The binder, a nanobody, covered a mostly helical face of flagellar protein FliS from Brockia lithotrophica, where nonpolar side chains lay among glutamates and arginines. All structures and binding outcomes described here were predicted by computation, and none was measured in an experiment.

Target sequence: MAVGEPEYPRAAAQAYEVQRVYSAPPEELVLLLYEAGARHGRRAIAALERRNFEEAHLRIVKMQDVLDSLLAGLREDLPLGRELAALYRFYKDHLVAANVRKDPVRVREAVEFFEEMAATWREAVRRARSAQGAAAERSV

Starting nanobody: QVQLVESGGGLVRTGGSLRLSCAASGSILRRSIVKWYRQAPGLQREWIATIEPSGTTDYASSVEGRFTGSRENEETVYLYLNNLEPEDTAVYYCEVIHPRILQSYWGQGTQVTVSS

The two are predicted to dock like this:
């Protein structure tokens, strides 16, 4: 049996899809949203450590708003879009629970998600632009 | 680094049951989408199930009603295979969708053989 393992590097496949998965905001705005989510989360954790529950509440709500913004522009008719939507909805519910419980561990998990997505998305956008530049050079 | 291991395959008779496991170190599966695929000899890999972090599941029509995905702990996602038929003979793979591993991981697969 010739078993061709159809293993695709996930990031390489998603680099092509990154340019298509959002219909409205440019790829750079998606990165800024991930970074803003992480920043609000770090400040929420600091506020929780100081027992400033009013500030923590507001920062956690801003993290949820970031996820709503990410969902609003997402093309869920594409496989990557459906996957991202499932992750965004999970973390939105996760943050609701974190806010109710004033739970810095759940907030930290969401910060890690935003930071990992920012890094992954930055690399995917860079690869998509390199491929796009190569295609444009072939056009005459 | 996440290591992803499928297990629980084996030889069963028609009508039998197996429980497959998809395991990863740490709590990474709790926050991940897990997809199950199978590949029979000479065929393309076929999606069969998705288990979202929330516990929401979706199944291919070929297995719906017979297979059940479950999240029972933070390190393992299960696929219960019931009422197995010879056509279910395949290598079963899990794929984990998480930002940290978006670039890397299928497991090595676990063989399921269903005899008449």
């Amino acid at each position: 049996m010739a078993v061709g393992e159809p293993e695709y590097p996930r990031a390489a496949a998603q680099a092509y899809e990154v340019q298509r998965v959002y219909s409205a905001p440019p790829e750079e705005l998606v990165l800024l949203l991930y970074e803003a989510g992480a920043r609000h989360g770090r400040r929420a954790i600091a506020a929780l450590e100081r027992r400033n529950f009013e500030e923590a509440h507001l920062r956690i709500v801003k993290m949820q708003d970031v996820l709503d913004s990410l969902l609003a522009g997402l093309r869920e008719d594409l496989p990557l879009g459906r996957e991202l939507a499932a992750l965004y909805r999970f973390y939105k519910d996760h943050l609701v629970a974190a806010n109710v419980r004033k739970d810095p561990v759940r907030v930290r998990e969401a910060v890690e998600f935003f930071e990992e997505m920012a890094a992954t998305w930055r690399e995917a956008v860079r690869r998509a632009r390199s491929a796009q530049g190569a295609a444009a050079e072939r056009s005459v | 680094q996440v290591q992803l291991v499928e297990s629980g395959g084996g030889l069963v008779r028609t009508g039998g049951s197996l429980r497959l496991s998809c395991a990863a170190s740490g709590s990474i599966l709790r926050r991940s989408i897990v997809k199950w695929y199978r590949q029979a000899p000479g065929l393309q890999r076929e999606w069969i199930a998705t288990i979202e972090p929330s516990g929401t599941t979706d199944y291919a029509s070929s297995v719906e009603g017979r297979f059940t995905g479950s999240r029972e702990n933070e390190e393992t996602v299960y696929l219960y295979l019931n009422n197995l038929e010879p056509e279910d003979t395949a290598v079963y793979y899990c794929e984990v969708i998480h930002p940290r591993i978006l670039q890397s991981y299928w497991g090595q697969g676990t063989q399921v053989t269903v005899s008449s």

Numbering runs sequentially along each chain, not by an antibody scheme. Every swap was made in the nanobody, on the best design so far, called the template. The residues listed as contact partners belong to FliS.

## Variant 1

S54R in CDR2 came with H98T and L102F in CDR3. S54 had grazed target F90, H98 had grazed E116, and L102 had rested on T120. The variant scored far above the start and became the template.

R54 lay against R89 and F90 and formed a salt bridge with D93, while T98 only brushed L87. F102 spread across Q14, V18, L80, T120 and A124. The ring's wider coverage and the new charge pair probably helped, though neither was isolated.

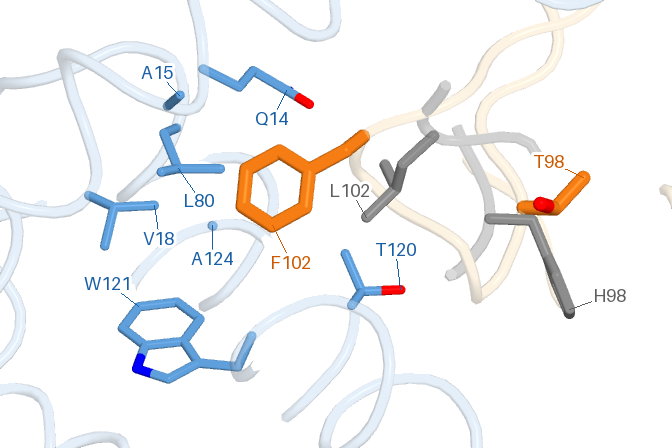
L102F and H98T near target Q14, L80, T120 and A124, with old side chains gray, new ones orange and target residues blue. The close-ups each come from a single predicted structure, whose polar contacts are dashed; the text follows the consensus of the predictions, so the two can differ.

## Variant 2

F102L removed the ring from the Q14, L80 and T120 patch, and S104D replaced a CDR3 serine touching R10. The pair scored below the template. In a shifted pose, D104 formed a salt bridge with R10, but L102 reached only A11. The added ion pair apparently could not repay the lost packing.

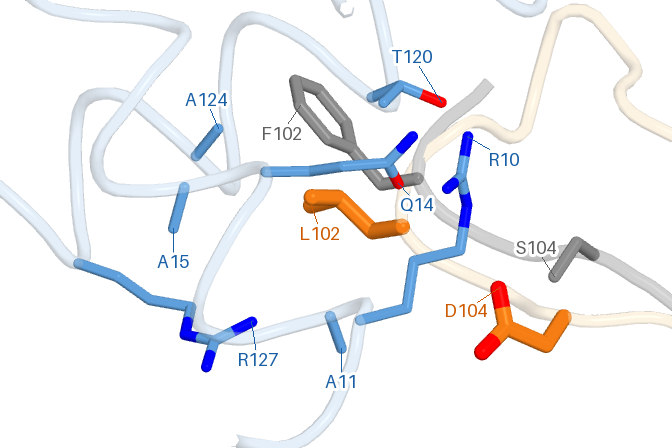
F102L and S104D with target R10, A11, Q14 and T120.

## Variant 3

E52D shortened a CDR2 side chain resting on A86, and P99G removed a CDR3 proline lying against F113 and E116. Scoring far above the template, this variant took its place.

D52 still touched A86. The binder shifted, and the G99 backbone hydrogen-bonded to E116 and T120. Binder R31 gained a hydrogen bond to Y91, and F102 reached E17. Glycine offers flexibility and a backbone NH that proline lacks, which may have helped seat the loop, although D52 could have contributed.

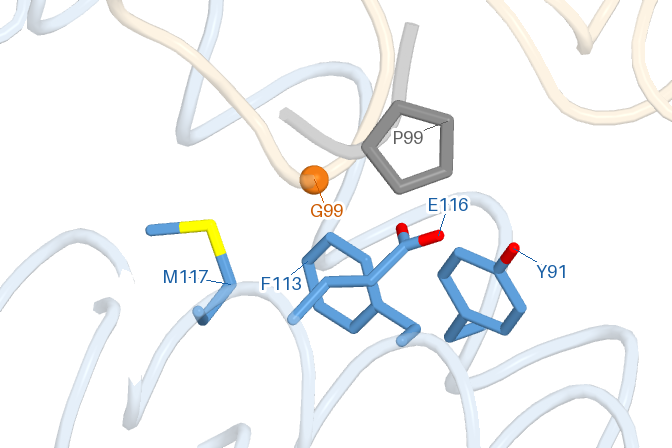
P99G with target Y91, F113, E116 and M117.

## Variant 4

I33N altered a CDR1 residue packed against E83, A86 and L87, while I97Y altered a CDR3 contact with R10. The result scored below the template. As the pose moved, N33 hydrogen-bonded to the E83 backbone but left A86, and Y97 turned to E83 and L87. Added polarity and bulk may have disturbed the fit along this helix.

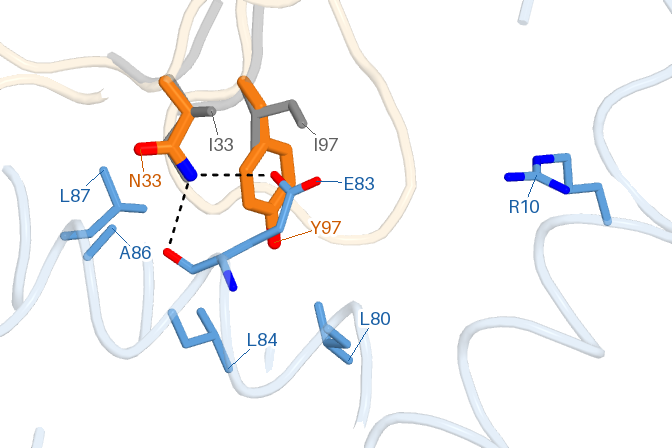
I33N and I97Y with target R10, E83, A86 and L87.

## Variant 5

K35S removed a lysine salt-bridged to E83, and D52E restored glutamate beside A86. Together they scored below the template. S35 made no lasting contact, E52 stayed on A86, and binder E95 lost its bridge to R10. The missing charge pairs were the likeliest cause.

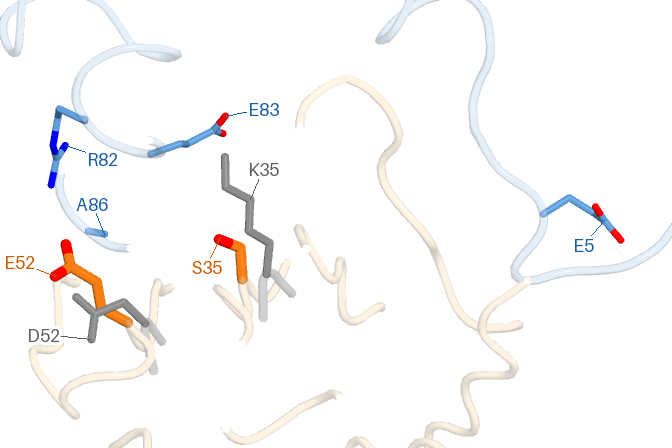
K35S and D52E with target E83 and A86.

## Variant 6

R30L and E95G replaced the salt-bridge partners of E109 and R10, respectively, and I97P replaced another contact with R10. This combination scored far below the template. No reliable placement emerged, so contacts could not explain the drop. Lost charges and a proline-constrained backbone were both plausible causes.

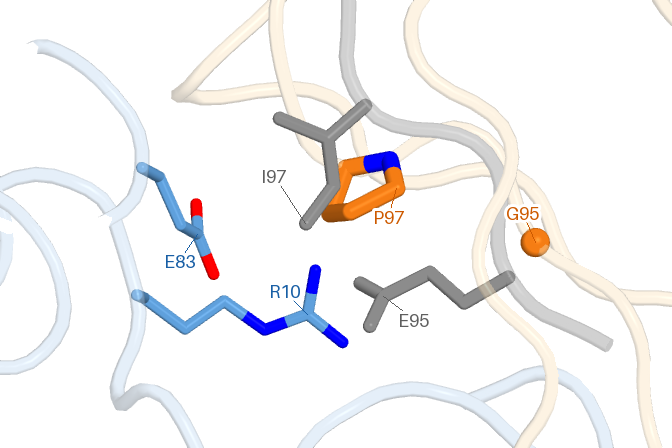
I97P and E95G with target R10 and E83.

## Variant 7

G99P, F102R and S104T all fell in CDR3. G99 had bonded to E116 and T120, F102 had covered the patch around L80 and A124, and S104 had skimmed Y8 and R10. The variant scored far below the template, and its position on FliS was uncertain. Earlier templates had accommodated proline at 99, casting some suspicion on the charge at 102.

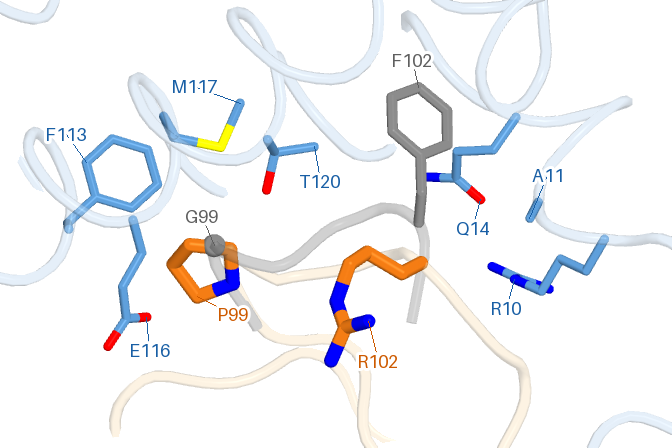
F102R and G99P with target Q14, F113, E116 and T120.

## Variant 8

S27W enlarged a CDR1 serine that grazed E109, and G99L added a side chain where the backbone met E116 and T120. These swaps scored far below the template. W27 found no stable partner. L99 packed against Y91, E112, F113 and E116 in a shifted pose but lacked glycine's hydrogen bonds, suggesting that close backbone approach mattered more than extra packing.

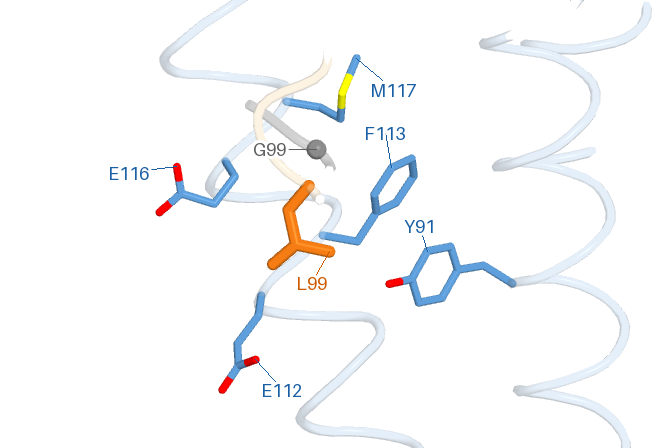
G99L with target Y91, E112, F113 and E116.

## Variant 9

P53I changed a contact with F90, R54D reversed the charge facing D93, and F102A removed the ring lying between Q14 and T120. The design scored far below the template and could not be placed with confidence. Repulsion from D93 and lost aromatic packing were possible reasons, with no contacts to confirm either.

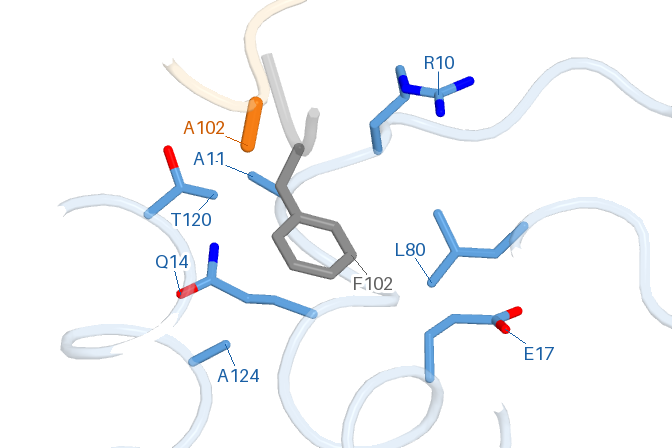
F102A, with the variant laid onto the template's pose, near target Q14, L80, T120 and A124.

## Variant 10

R30S removed the arginine paired with E109. I101G stripped a residue that packed against L80 and L84 and bonded through its backbone to R10. This variant scored below the template.

S30 only brushed F90, and the G101 backbone bonded to T120 as the binder moved. Binder R31 switched its salt bridge from E112 to E109. The rearrangement seemed to compensate incompletely for the missing side chains.

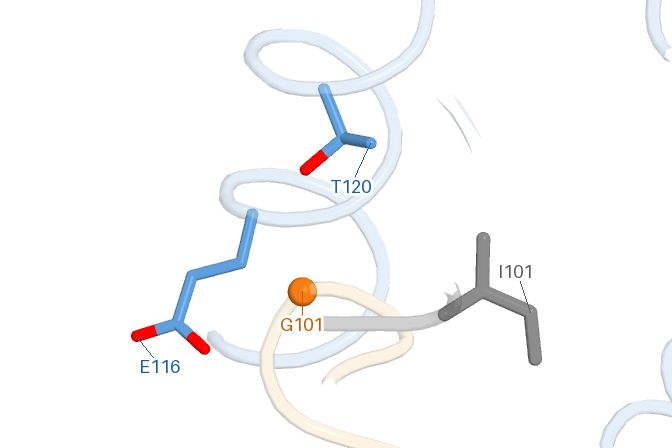
I101G, with the old binder laid onto the new pose, near target E116 and T120.

## Variant 11

S27N, I97M and I101H replaced a light touch on E109, a contact with R10, and packing against L80 and L84, respectively. The trio scored far below the template. In the altered pose N27 had no steady partner, M97 moved to E83, and H101 lay on L84 and M117. A polar ring may have suited the leucine patch less well than isoleucine.

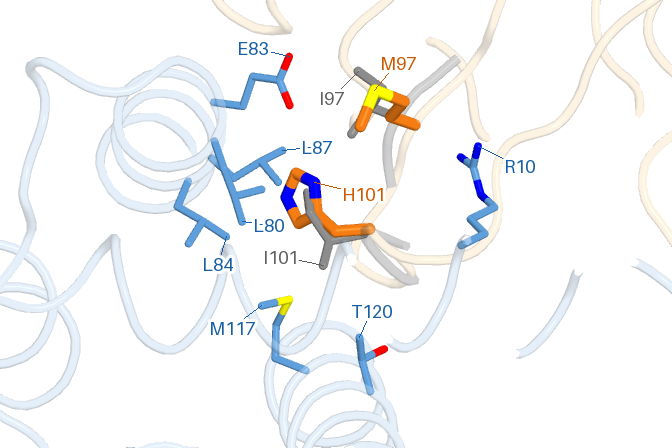
I101H and I97M with target R10, L80, E83, L84 and M117.

## Variant 12

R30S and R54N removed the arginines bridging to E109 and D93, while I101G removed the side chain on L80 and L84. The variant scored below the template. The pose shifted, S30 and N54 merely skimmed F90, and G101 bonded to T120. The outcome resembled that of variant 10, leaving the separate value of the D93 bridge unclear.

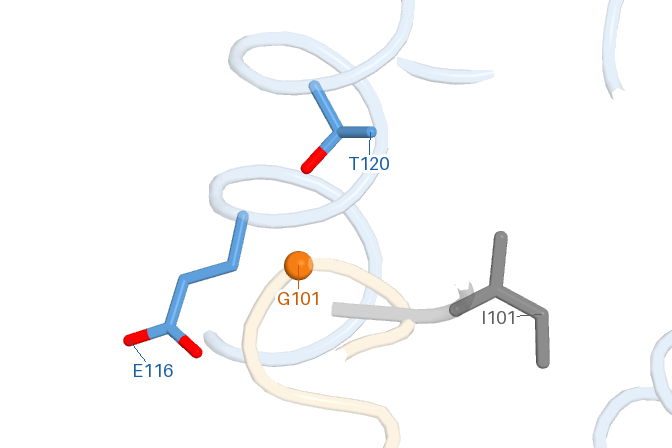
I101G beside target E116 and T120, with the old binder superposed on the new pose.

## Variant 13

K35Q neutralized the partner of E83, and R100K changed the residue lying on E116. Together these scored far below the template. The binder shifted, leaving Q35 scarcely in contact with E83 and K100 just grazing E116 and T120. As in variant 5, losing the E83 salt bridge probably contributed.

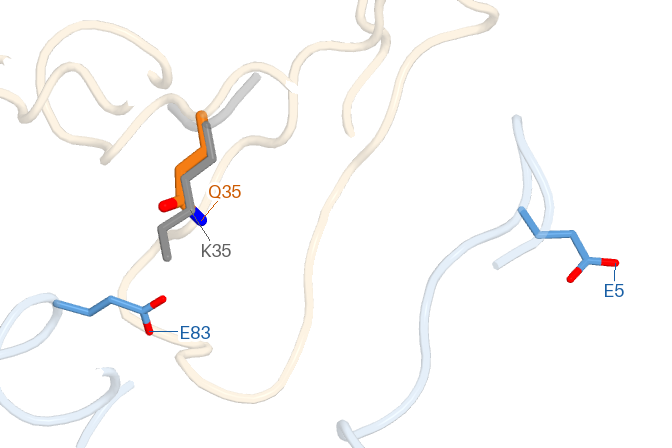
K35Q with target E5 and E83.

## Variant 14

P53R replaced the proline on F90, and I101H replaced the isoleucine on L80 and L84. The pair scored far below the template, with no dependable pose to interpret. Both swaps put polar groups where nonpolar surfaces had met, a possible reason for the drop.

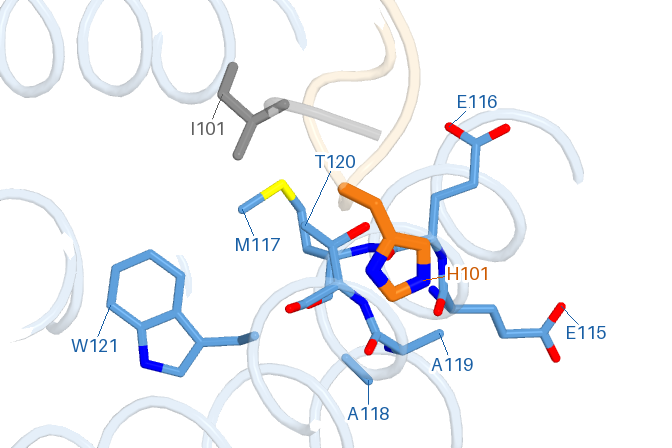
I101H, with the variant laid onto the template's pose, near target E116, M117 and T120.

## Variant 15

I33V trimmed the residue touching E83, A86 and L87, and R100D reversed the charge against E116. This design scored below the template. V33 kept only L87, and D100 sat close to the similarly charged E116. Reduced packing and repulsion may both have played a part.

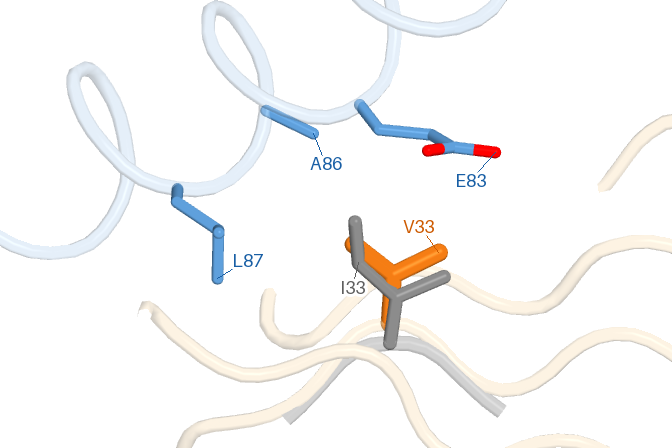
I33V with target E83, A86 and L87.

## Variant 16

R31K and K35R exchanged basic residues. R31 had lain along F90, Y91 and E109, bonding to Y91 and E112, while K35 had paired with E83. The exchange scored below the template. R35 kept the E83 bridge, but K31 lost Y91 and E112, suggesting that lysine could not reproduce the bonds of arginine's broad guanidinium group.

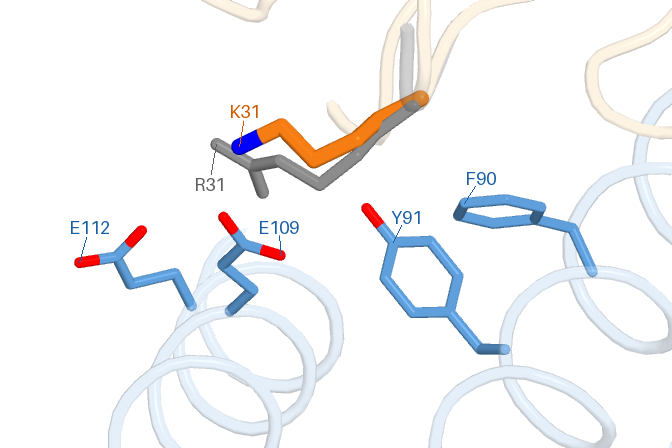
R31K with target F90, Y91, E109 and E112.

## Variant 17

R54W, G99F and S104W introduced aromatics at the D93 salt bridge, the backbone contact with E116 and T120, and the fringe near Y8 and R10. They scored far below the template. No trustworthy pose was available to show why, though the large rings may have crowded the interface.

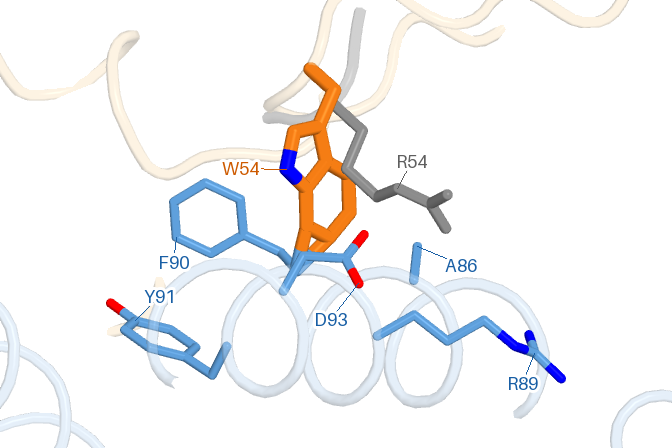
R54W with target R89, F90 and D93.

## Variant 18

R31Y replaced the arginine bonded to Y91 and E112, D58E changed a CDR2 residue with no steady contact, and I101M replaced the isoleucine on L80 and L84. The variant scored far below the template.

Y31 packed against F90 and Y91 without arginine's polar bonds, and E58 stayed unengaged. M101 additionally reached M117 and T120 but lost the backbone bond to R10, while G99 lost its bond to E116. These polar losses probably outweighed the added packing.

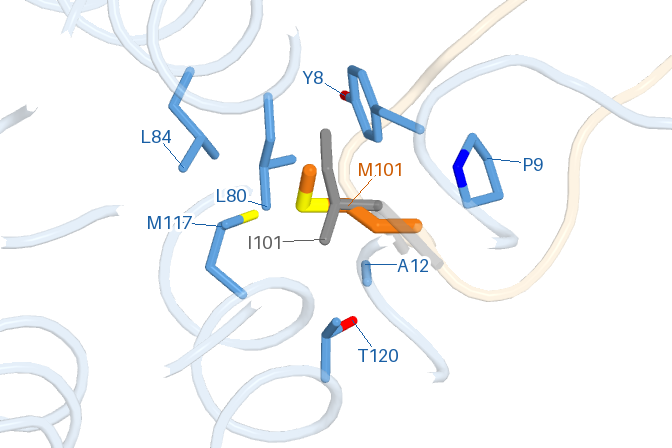
I101M with target L80, L84, M117 and T120.

## The overall best design

Variant 3 finished as the best design, scoring far above the start. It carried E52D, S54R, H98T, P99G and L102F, and its interface was predicted with confidence.

Final sequence: QVQLVESGGGLVRTGGSLRLSCAASGSILRRSIVKWYRQAPGLQREWIATIDPRGTTDYASSVEGRFTGSRENEETVYLYLNNLEPEDTAVYYCEVITGRIFQSYWGQGTQVTVSS

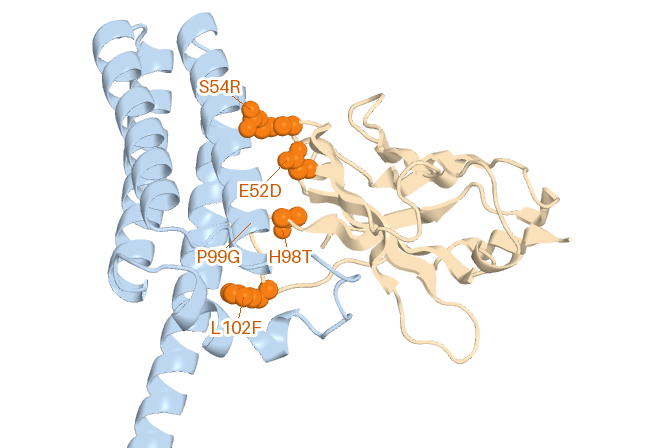
The final complex, with FliS pale blue, the nanobody pale orange and side chains that differ from the start as orange spheres.

## What the predictions favored

Because swaps always came in groups, the preference at each position remained an inference. In CDR3, the predictions favored glycine at 99 for backbone bonds to target E116 and T120, isoleucine at 101 against L80 and L84, and phenylalanine at 102 spanning Q14, L80, T120 and A124. Nonpolar I33, P53 and I97 supplied further packing.

Around these, the models favored complementary charges: binder R30 with target E109, R31 with E112, K35 with E83, R54 with D93, E95 with R10, and R100 near E116. Arginine seemed especially suited to position 31, where it also engaged F90 and Y91.

For predicted binding, the changes to avoid were bulk at 99, a smaller or charged residue at 102, polar replacements at the nonpolar contacts, and removal or reversal of the paired charges.